Interface mutations in an antibody Fv designed against a Corynebacterium HMA domain-containing protein

Target sequence: MTKNYRFEGPTDTNSVDTLQAEVSQVLGTQGVDINAETKVMRVTGEGFTDEQIEYAVEYAGFSLIDA

Starting Fv sequence: VH: QVQLVQSGAEVKKPGASVKVSCKASGYTFTDYLMHWVRQAPGQGLEWMGYINIKSGKGKYNEKFRGKATMTSDTSASTAYMELSSLRSDDTAVYYCARNSKDSRGIEYWGQGTTVTVSS VL: DIVMTQSPSTLSASVGDRVTITCKASQDVSYRLAWYQQKPGKAPKLLISDKNRLESGVPSRFSGSGSGTEFTLTISSLQPDDFATYFCQQNVNYHITFGQGTKLEIK

In silico complex, binder last:
Amino acid sequence: MTKNYRFEGPTDTNSVDTLQAEVSQVLGTQGVDINAETKVMRVTGEGFTDEQIEYAVEYAGFSLIDA
Amino acid sequence: QVQLVQSGAEVKKPGASVKVSCKASGYTFTDYLMHWVRQAPGQGLEWMGYINIKSGKGKYNEKFRGKATMTSDTSASTAYMELSSLRSDDTAVYYCARNSKDSRGIEYWGQGTTVTVSS
Amino acid sequence: DIVMTQSPSTLSASVGDRVTITCKASQDVSYRLAWYQQKPGKAPKLLISDKNRLESGVPSRFSGSGSGTEFTLTISSLQPDDFATYFCQQNVNYHITFGQGTKLEIK
């Protein structure tokens, strides 16, 4: 499955790399693609949940935005 | 250097509430979560949840949902935890703690706030 | 909840001994295991994160190993400062649980 998440938080490269690393470690994720300009993260895989993604995003210093 | 300084010890009667403060310094307050952990006398550590300082949203261990309310004041670099409807088994040391950026360990801890609930 | 069980509950040892503390998880926690030291009246101190990553300022006599459901903390040569209570902690699913603690006492 593929899901898109809108986020808010720091825009520097190190922070975005941290976000990608943390989300990539969520069980069931197979791909994470972050567009820092549009502030959209696309997650592909099977068995991950929105709640698991939100925890990972928050641990990286970001917040999810409801769309 | 990172420092978390908590408010002083509290003695309360059953049914009262208490609000513990945790003042942070030495880092960007909004870039990290603030966890709360309790330790009853002679017992182990129990994770209560965290607040996302950037969004103001708390994520709670279900055991403490309705008991604990986590808030923050970004302008004062201070996190708060309010405990309601206190019972004697709420007697514990309450810690605020900041997570690591690049691991899932809890790197920095406040000194703890002792809350005693007695009739 | 993921239950973390430590053994032994109390360990008596002498300065210079090699000691090992075990932590077992009720389900797979991968490598997301941390170890803490706590002295009476003080907050816990993070020693090791991600099963074997030694935190800054922690002496090299401390080491961690294991994976999945079974983990160990090893102190290679016990020093007087090491008498304390030790906790393991998992965070594989962002719902933190701690072990019940192991009290390390001077023999």
């Amino acid at each position: 499955m593929t899901k898109n998440y809108r986020f808010e938080g720091p825009t520097d490269t190190n922070s975005v790399d941290t976000l990608q690393a943390e989300v990539s470690q969520v069980l069931g994720t197979q791909g994470v693609d972050i567009n820092a300009e549009t502030k959209v993260m696309r997650v592909t895989g099977e068995g991950f949940t929105d709640e698991q993604i939100e925890y990972a995003v928050e641990y990286a210093g970001f917040s999810l935005i409801d769309a | 250097q990172v420092q978390l300084v908590q408010s002083g010890a509290e003695v309360k009667k059953p049914g009262a509430s208490v609000k513990v403060s945790c003042k942070a310094s030495g880092y960007t307050f909004t870039d990290y979560l603030m966890h709360w952990v309790r330790q009853a006398p002679g017992q182990g550590l129990e994770w209560m949840g965290y607040i996302n300082i950037k969004s103001g949203k708390g994520k709670y261990n279900e055991k403490f949902r309705g008991k604990a309310t986590m808030t923050s004041d970004t302008s004062a670099s201070t996190a708060y935890m309010e405990l309601s409807s206190l019972r004697s088994d709420d007697t514990a040391v309450y810690y605020c703690a900041r997570n690591s950026k690049d691991s899932r360990g809890i790197e920095y801890w406040g000194q703890g706030t002792t809350v005693t609930v007695s009739s | 909840d993921i239950v973390m069980t430590q053994s032994p509950s109390t360990l008596s040892a002498s300065v210079g001994d090699r000691v090992t503390i075990t932590c077992k998880a009720s389900q797979d926690v991968s490598y997301r295991l941390a170890w803490y030291q706590q002295k009476p009246g003080k907050a816990p101190k993070l020693l090791i994160s991600d099963k074997n990553r030694l935190e800054s300022g922690v002496p090299s006599r401390f080491s961690g190993s294991g994976s999945g459901t079974e983990f160990t903390l090893t102190i290679s040569s016990l020093q007087p400062d090491d008498f304390a209570t030790y906790f393991c902690q998992q965070n594989v699913n962002y719902h933190i649980t701690f072990g019940q603690g192991t009290k390390l006492e001077i023999k």

The site lay mainly on two helical stretches of the target, one bearing Glu22 and Gln25, the other Glu51, Gln52, Glu54, Tyr55, Glu58 and Tyr59. Leu27 and Phe62 sat in adjoining loops. Binder residues are prefixed VH or VL and numbered sequentially along each chain; unprefixed residues belong to the target. All structures and binding outcomes here came from computation, not experiment. The starting Fv served as the first running best.

1. Introducing VH Tyr50Ser with VL Tyr31Phe, Arg32Lys and Asn91Arg sharply lowered predicted affinity. The original residues had made hydrogen bonds from CDR-H2 to Glu58, from CDR-L1 to Gln25 and from CDR-L3 to Tyr59, and VH Tyr50 had also rested against Tyr55 and Tyr59. The mutant could not be placed reliably, so its contacts were unknown. The starting design was retained.

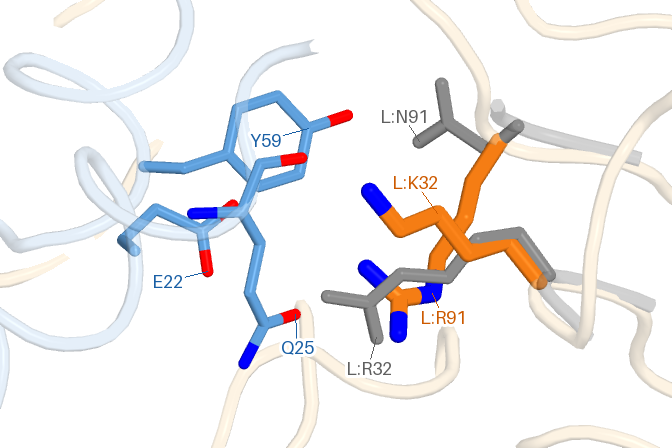
VL Arg32Lys and Asn91Arg are laid onto the earlier pose, with old side chains gray, new ones orange, and target Glu22, Gln25 and Tyr59 blue. These views use one predicted model apiece and draw its polar contacts as dashes; the text goes by what most predictions agree on, which may be fewer bonds.

2. For VL Tyr31Phe with Val92Tyr, the prediction was much stronger binding. In CDR-L3, VL Val92 had made no lasting contact, whereas the longer tyrosine lay against Leu27 and hydrogen-bonded to its backbone, plausibly adding an anchor. VL Phe31, lacking a hydroxyl, exchanged a hydrogen bond to Gln25 for packing. The pose shifted, bringing VH Asn99 and Ser100 onto Tyr59, while VH Lys59 lost its salt bridge to Glu58. This mutant became the running best.

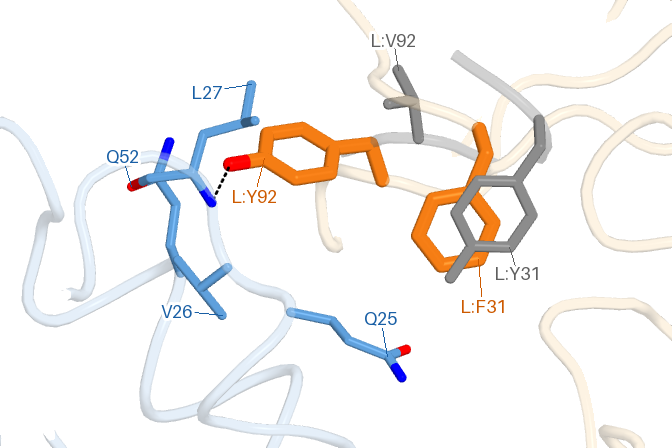
VL Val92Tyr and Tyr31Phe are shown with target Gln25, Val26, Leu27 and Gln52.

3. The computed outcome of VH Asp102Ser with VL Asn93Val, Tyr94Pro and Ile96Leu was a large improvement. In CDR-L3, VL Val93 packed against Glu51 and Gln52, and VL Leu96 against Tyr55, where their predecessors had only grazed the target. VL Pro94 kept the old ring's contact with Tyr55 but not Glu51. Closer nonpolar packing may have helped, as may removing a negative charge near an acidic site, although VH position 102 made no steady contact in either form. All four mutations were carried forward.

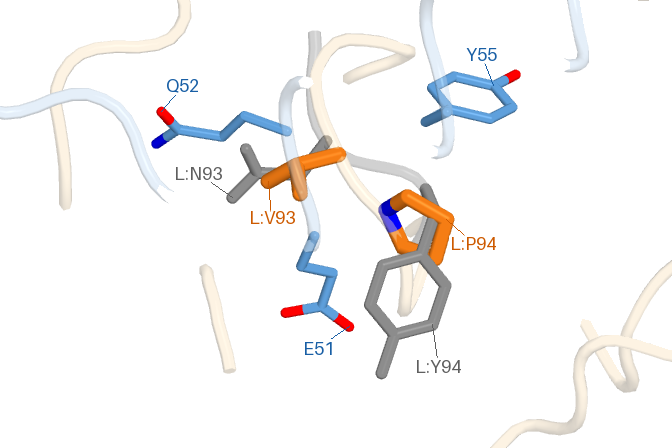
VL Asn93Val and Tyr94Pro are shown with target Glu51, Gln52 and Tyr55.

4. Relative to the running best, VH Leu33Arg, Lys59Arg and Gly105Arg with VL Val93Thr were predicted to strongly disfavor complex formation. VH Leu33 had lain against Glu58 and Tyr59, VH Lys59 had paired with Glu54, the VH Gly105 backbone had bonded to Tyr59, and VL Val93 had contacted Glu51 and Gln52. No dependable pose emerged. The bulky arginines may have crowded the interface despite their complementary charge.

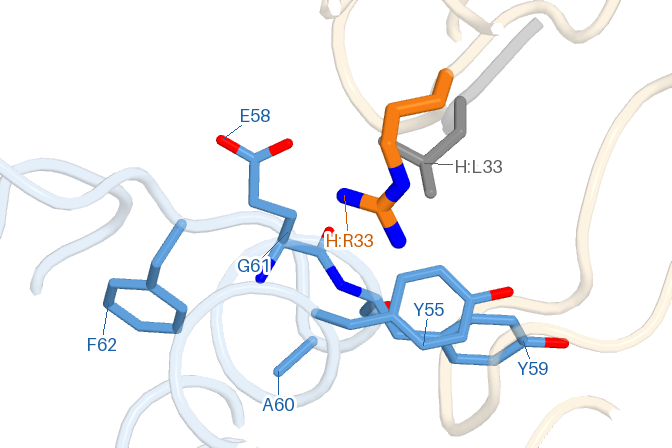
VH Leu33Arg is laid onto the earlier pose beside target Tyr55, Glu58, Tyr59, Ala60, Gly61 and Phe62.

5. Introducing VH Ser103Arg and VL Asn91Phe greatly reduced modelled affinity. The VH Ser103 backbone in CDR-H3 had hydrogen-bonded to Tyr59, and VL Asn91, in the current pose, to Tyr55. Both replacements merely brushed those tyrosines. A phenyl ring cannot replace an amide's hydrogen bond, and the arginine may have displaced its loop.

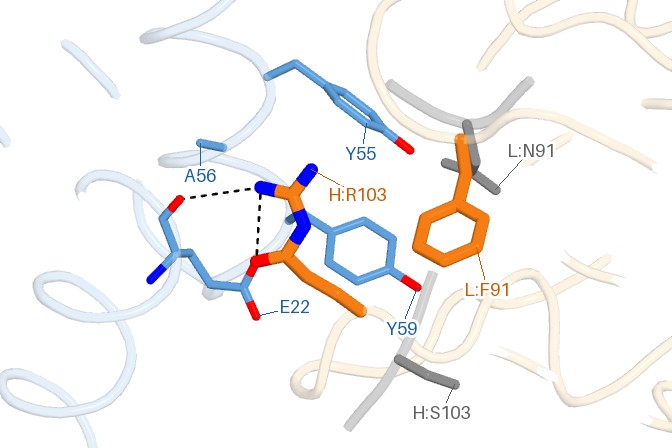
VH Ser103Arg and VL Asn91Phe are shown with target Glu22, Tyr55, Ala56 and Tyr59.

6. For VH Lys54Glu with VL Phe31Pro, the prediction was much weaker binding. The proline lost the ring's packing against Gln25, and neighboring VL Ser30 left Leu27, suggesting a distorted CDR-L1. VH position 54 stayed at the fringe near Gly61, though its new negative charge may have suited the acidic target poorly.

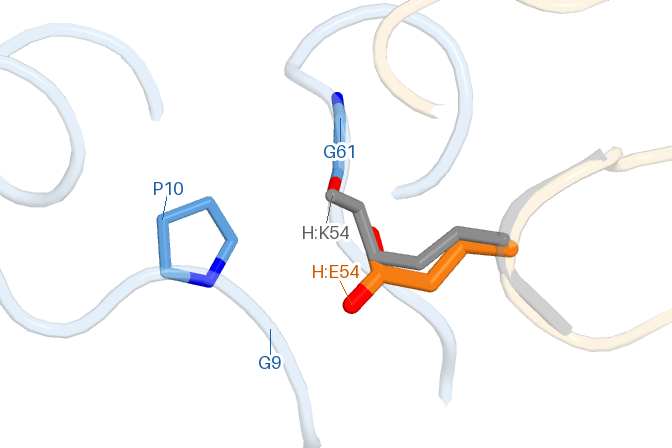
VH Lys54Glu is shown with target Gly9, Pro10 and Gly61.

7. The predicted outcome of VH Leu33Ile with VL Tyr92Pro was a large loss of engagement. The CDR-H1 leucine had contacted Glu58 and Tyr59, while the tyrosine had bonded to the Leu27 backbone and packed against Leu27 and Gln52. The mutant's placement was uncertain, but proline has neither the reach nor the hydroxyl for that role.

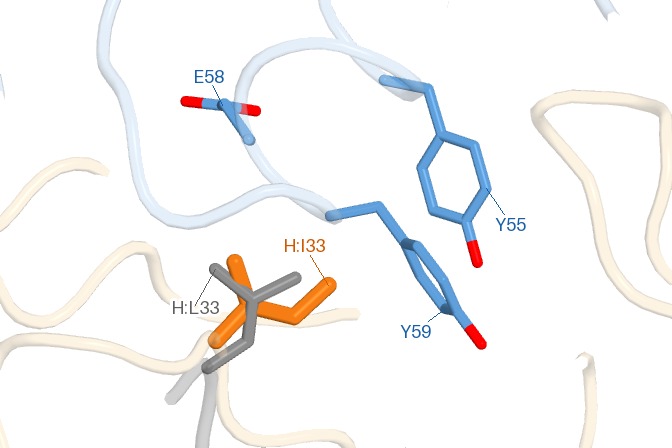
VH Leu33Ile is shown with target Tyr55, Glu58 and Tyr59.

8. Against the running best, VH Leu33Ile and Arg104Tyr with VL Phe31His and Pro94Gly strongly disfavored the modelled complex. VH Tyr104 still packed against Tyr55 and Tyr59, but offered Glu22 a neutral hydrogen bond in place of a salt bridge. VH Ile33 lost Tyr59, while VL His31 and Gly94 scarcely reached Gln25 and Tyr55, respectively. VH Tyr50 also lost its bond to Glu58. New bonds from VH His35 to Tyr55 and the VH Lys101 backbone to Tyr59 evidently did not compensate.

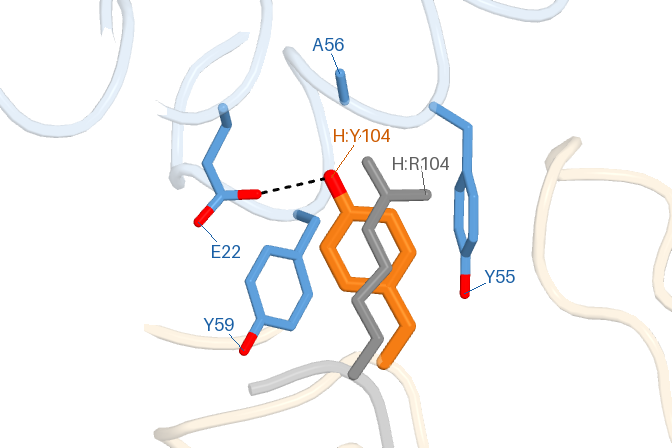
VH Arg104Tyr is shown with target Glu22, Tyr55, Ala56 and Tyr59.

9. Introducing VH Asn99Gly and Ser100Trp into CDR-H3 sharply lowered predicted affinity. Glycine gave up most of the asparagine's contact with Tyr59 and may have loosened the loop. Tryptophan kept the backbone bond to Tyr59 but gained nothing with its ring. The loss came despite a new backbone bond from VH Arg104 to Tyr59.

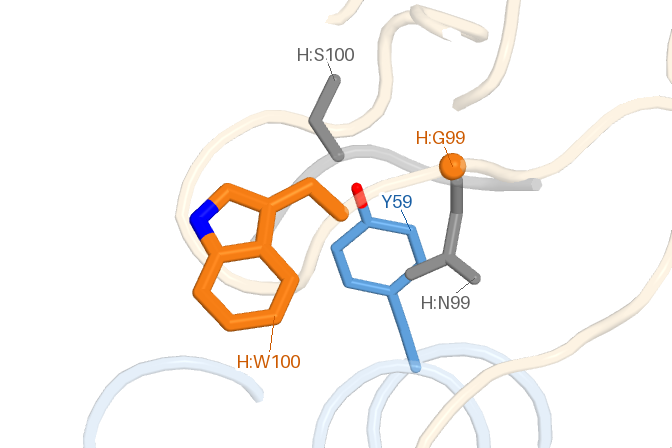
VH Ser100Trp and Asn99Gly are shown with target Tyr59.

10. For VH Asn52Thr with VL Asn91Tyr, computed binding was much reduced. VH Asn52 in CDR-H2 had touched Glu58 and bonded to the Phe62 backbone, and VL Asn91 had bonded to Tyr55. With no trustworthy pose, the explanation remained tentative: threonine may have been too short, or tyrosine too large.

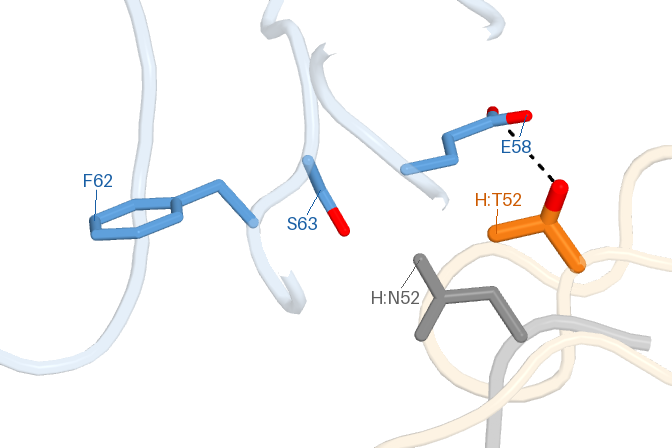
VH Asn52Thr is shown with target Glu58, Phe62 and Ser63.

11. The modelled outcome of VH Ser100Met with VL Leu96Val was a loss, though a smaller one than the preceding losses. Methionine preserved the backbone bond to Tyr59, and valine still packed against Tyr55, so the contacts did not explain the result.

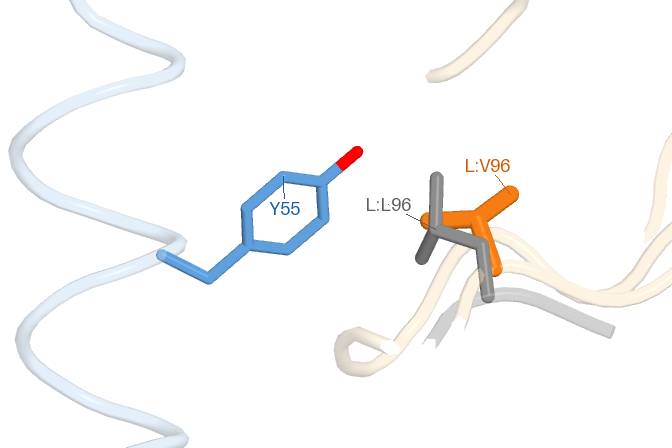
VL Leu96Val is shown with target Tyr55.

12. Relative to the running best, VL Lys51Ala with Val93Ser was expected to make complex formation far less favorable. VL position 51, in CDR-L2, had no stable contact before or after. Serine traded packing against Glu51 and Gln52 for a backbone hydrogen bond to Tyr55. Although some packing appeared elsewhere, VL Asp28 and Ser30 left Leu27 and VH Ser103 lost its bond to Tyr59, which probably outweighed the gains.

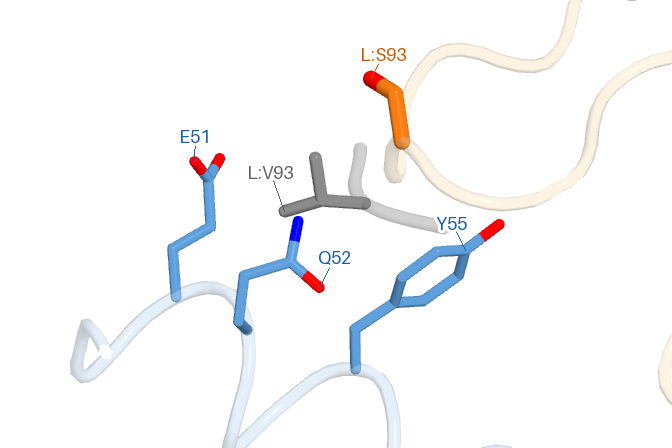
VL Val93Ser is shown with target Glu51, Gln52 and Tyr55.

13. Introducing VH Tyr50Lys and Asn99Leu greatly lowered computed affinity. VH Tyr50 had packed against Tyr55 and Glu58 and hydrogen-bonded to the latter, while VH Asn99 had rested on Tyr59. As in mutant 1, which also removed VH Tyr50, no reliable pose was found, hinting that this ring helped seat the Fv.

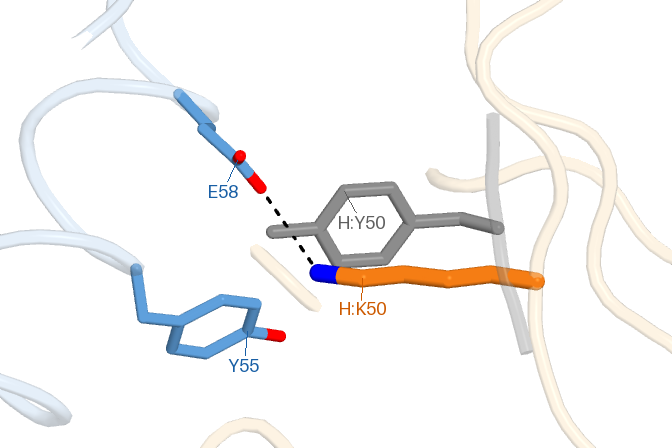
VH Tyr50Lys is shown with target Tyr55 and Glu58.

14. For VL Asp28Met, Phe31Ser, Arg32Tyr and Val93Lys, the prediction was far weaker binding. VL Met28 hardly met Leu27, and VL Ser31 lost the packing on Gln25. VL Tyr32 lay against Gln25 but lacked the arginine's hydrogen bond to it and salt bridge to Glu22. VL Lys93 kept Gln52 yet lost Glu51, despite their opposite charges.

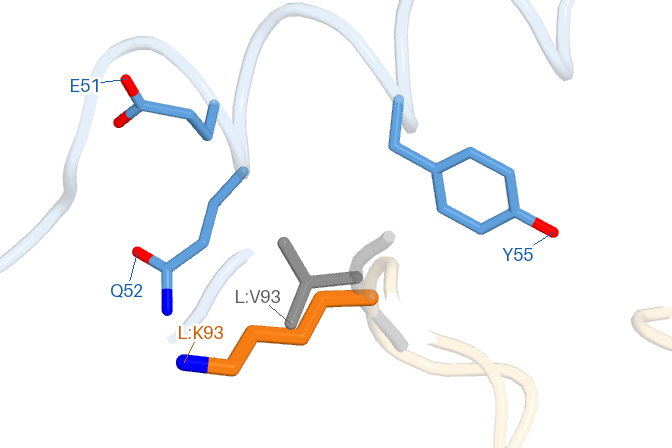
VL Val93Lys is shown with target Glu51, Gln52 and Tyr55.

15. The predicted outcome of VL Phe31Thr with Leu96Tyr was a large loss. Threonine only skimmed Gln25, and VL Tyr96 packed against Tyr59 instead of Tyr55. VL Tyr92 lost Gln52, VL Val93 lost Glu51, and VH Asn52 moved its bond from the Phe62 backbone to Ser63, suggesting that the larger ring disturbed the surrounding fit.

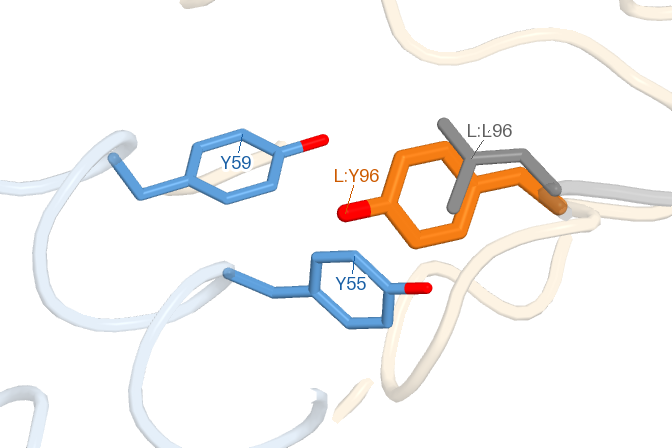
VL Leu96Tyr is shown with target Tyr55 and Tyr59.

16. Relative to the running best, still mutant 3, VH Asn99Gln with VL Asn91Val was predicted to favor complex formation. Valine gave up the asparagine's hydrogen bond to Tyr55. VH Gln99, one methylene longer than its predecessor, took over that bond while still packing against Tyr59, and the VH Lys101 backbone gained a bond to Tyr59. The two mutations may therefore have been complementary, and both were kept.

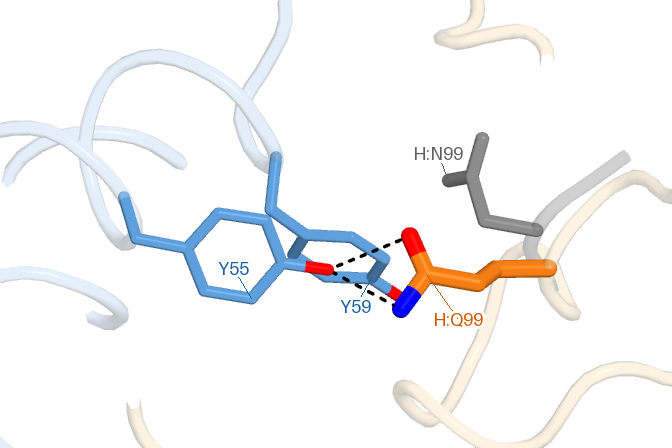
VH Asn99Gln is shown with target Tyr55 and Tyr59.

Mutant 16 was the best design overall, with a confidently modelled interface and far better predicted binding than the start. It carried VH Asn99Gln and Asp102Ser, and VL Tyr31Phe, Asn91Val, Val92Tyr, Asn93Val, Tyr94Pro and Ile96Leu.

Final sequence: VH: QVQLVQSGAEVKKPGASVKVSCKASGYTFTDYLMHWVRQAPGQGLEWMGYINIKSGKGKYNEKFRGKATMTSDTSASTAYMELSSLRSDDTAVYYCARQSKSSRGIEYWGQGTTVTVSS VL: DIVMTQSPSTLSASVGDRVTITCKASQDVSFRLAWYQQKPGKAPKLLISDKNRLESGVPSRFSGSGSGTEFTLTISSLQPDDFATYFCQQVYVPHLTFGQGTKLEIK

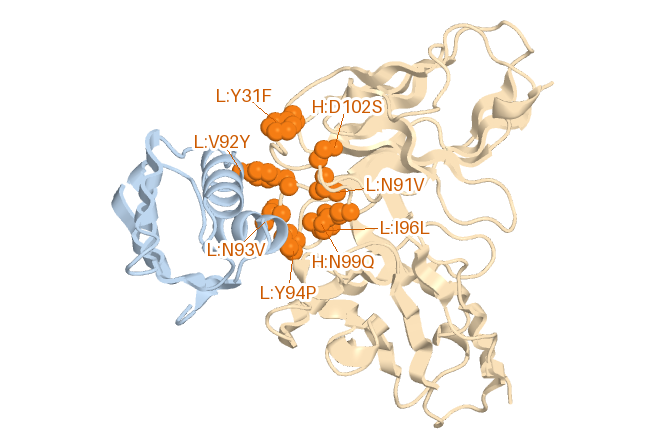
The final complex is shown with the target pale blue, the binder pale orange, and side chains that differ from the start as orange spheres.

Because every mutant combined mutations, preferences at single positions remained inferences. The predictions favored a binder that surrounded Tyr55 and Tyr59. VH Tyr50 and the compact nonpolar VL Pro94 and Leu96 packed against Tyr55, the CDR-H3 backbone hydrogen-bonded to Tyr59, and VH Gln99 and Arg104 reached both. Around this core, they favored positive charges where salt bridges could form: VH Arg104 and VL Arg32 with Glu22, and VH Lys59 with Glu51 and Glu54. VH Leu33, Tyr50 and Asn52 supplied packing or hydrogen bonds at Glu58. The preferred light chain placed phenylalanine at VL 31 against Gln25, tyrosine at VL 92 against Leu27 and its backbone, and valine at VL 93 against Glu51 and Gln52.

The predictions disfavored mutants that removed the aromatic rings at VH 50, VL 31 or VL 92, put bulky residues at VL 91 or VH 100, or replaced VL Leu96 with a smaller or larger side chain. Mutants that added glycine to the contacting loops, or arginine and lysine at new positions, also fared poorly, suggesting that close fit mattered more than extra positive charge on this acidic surface.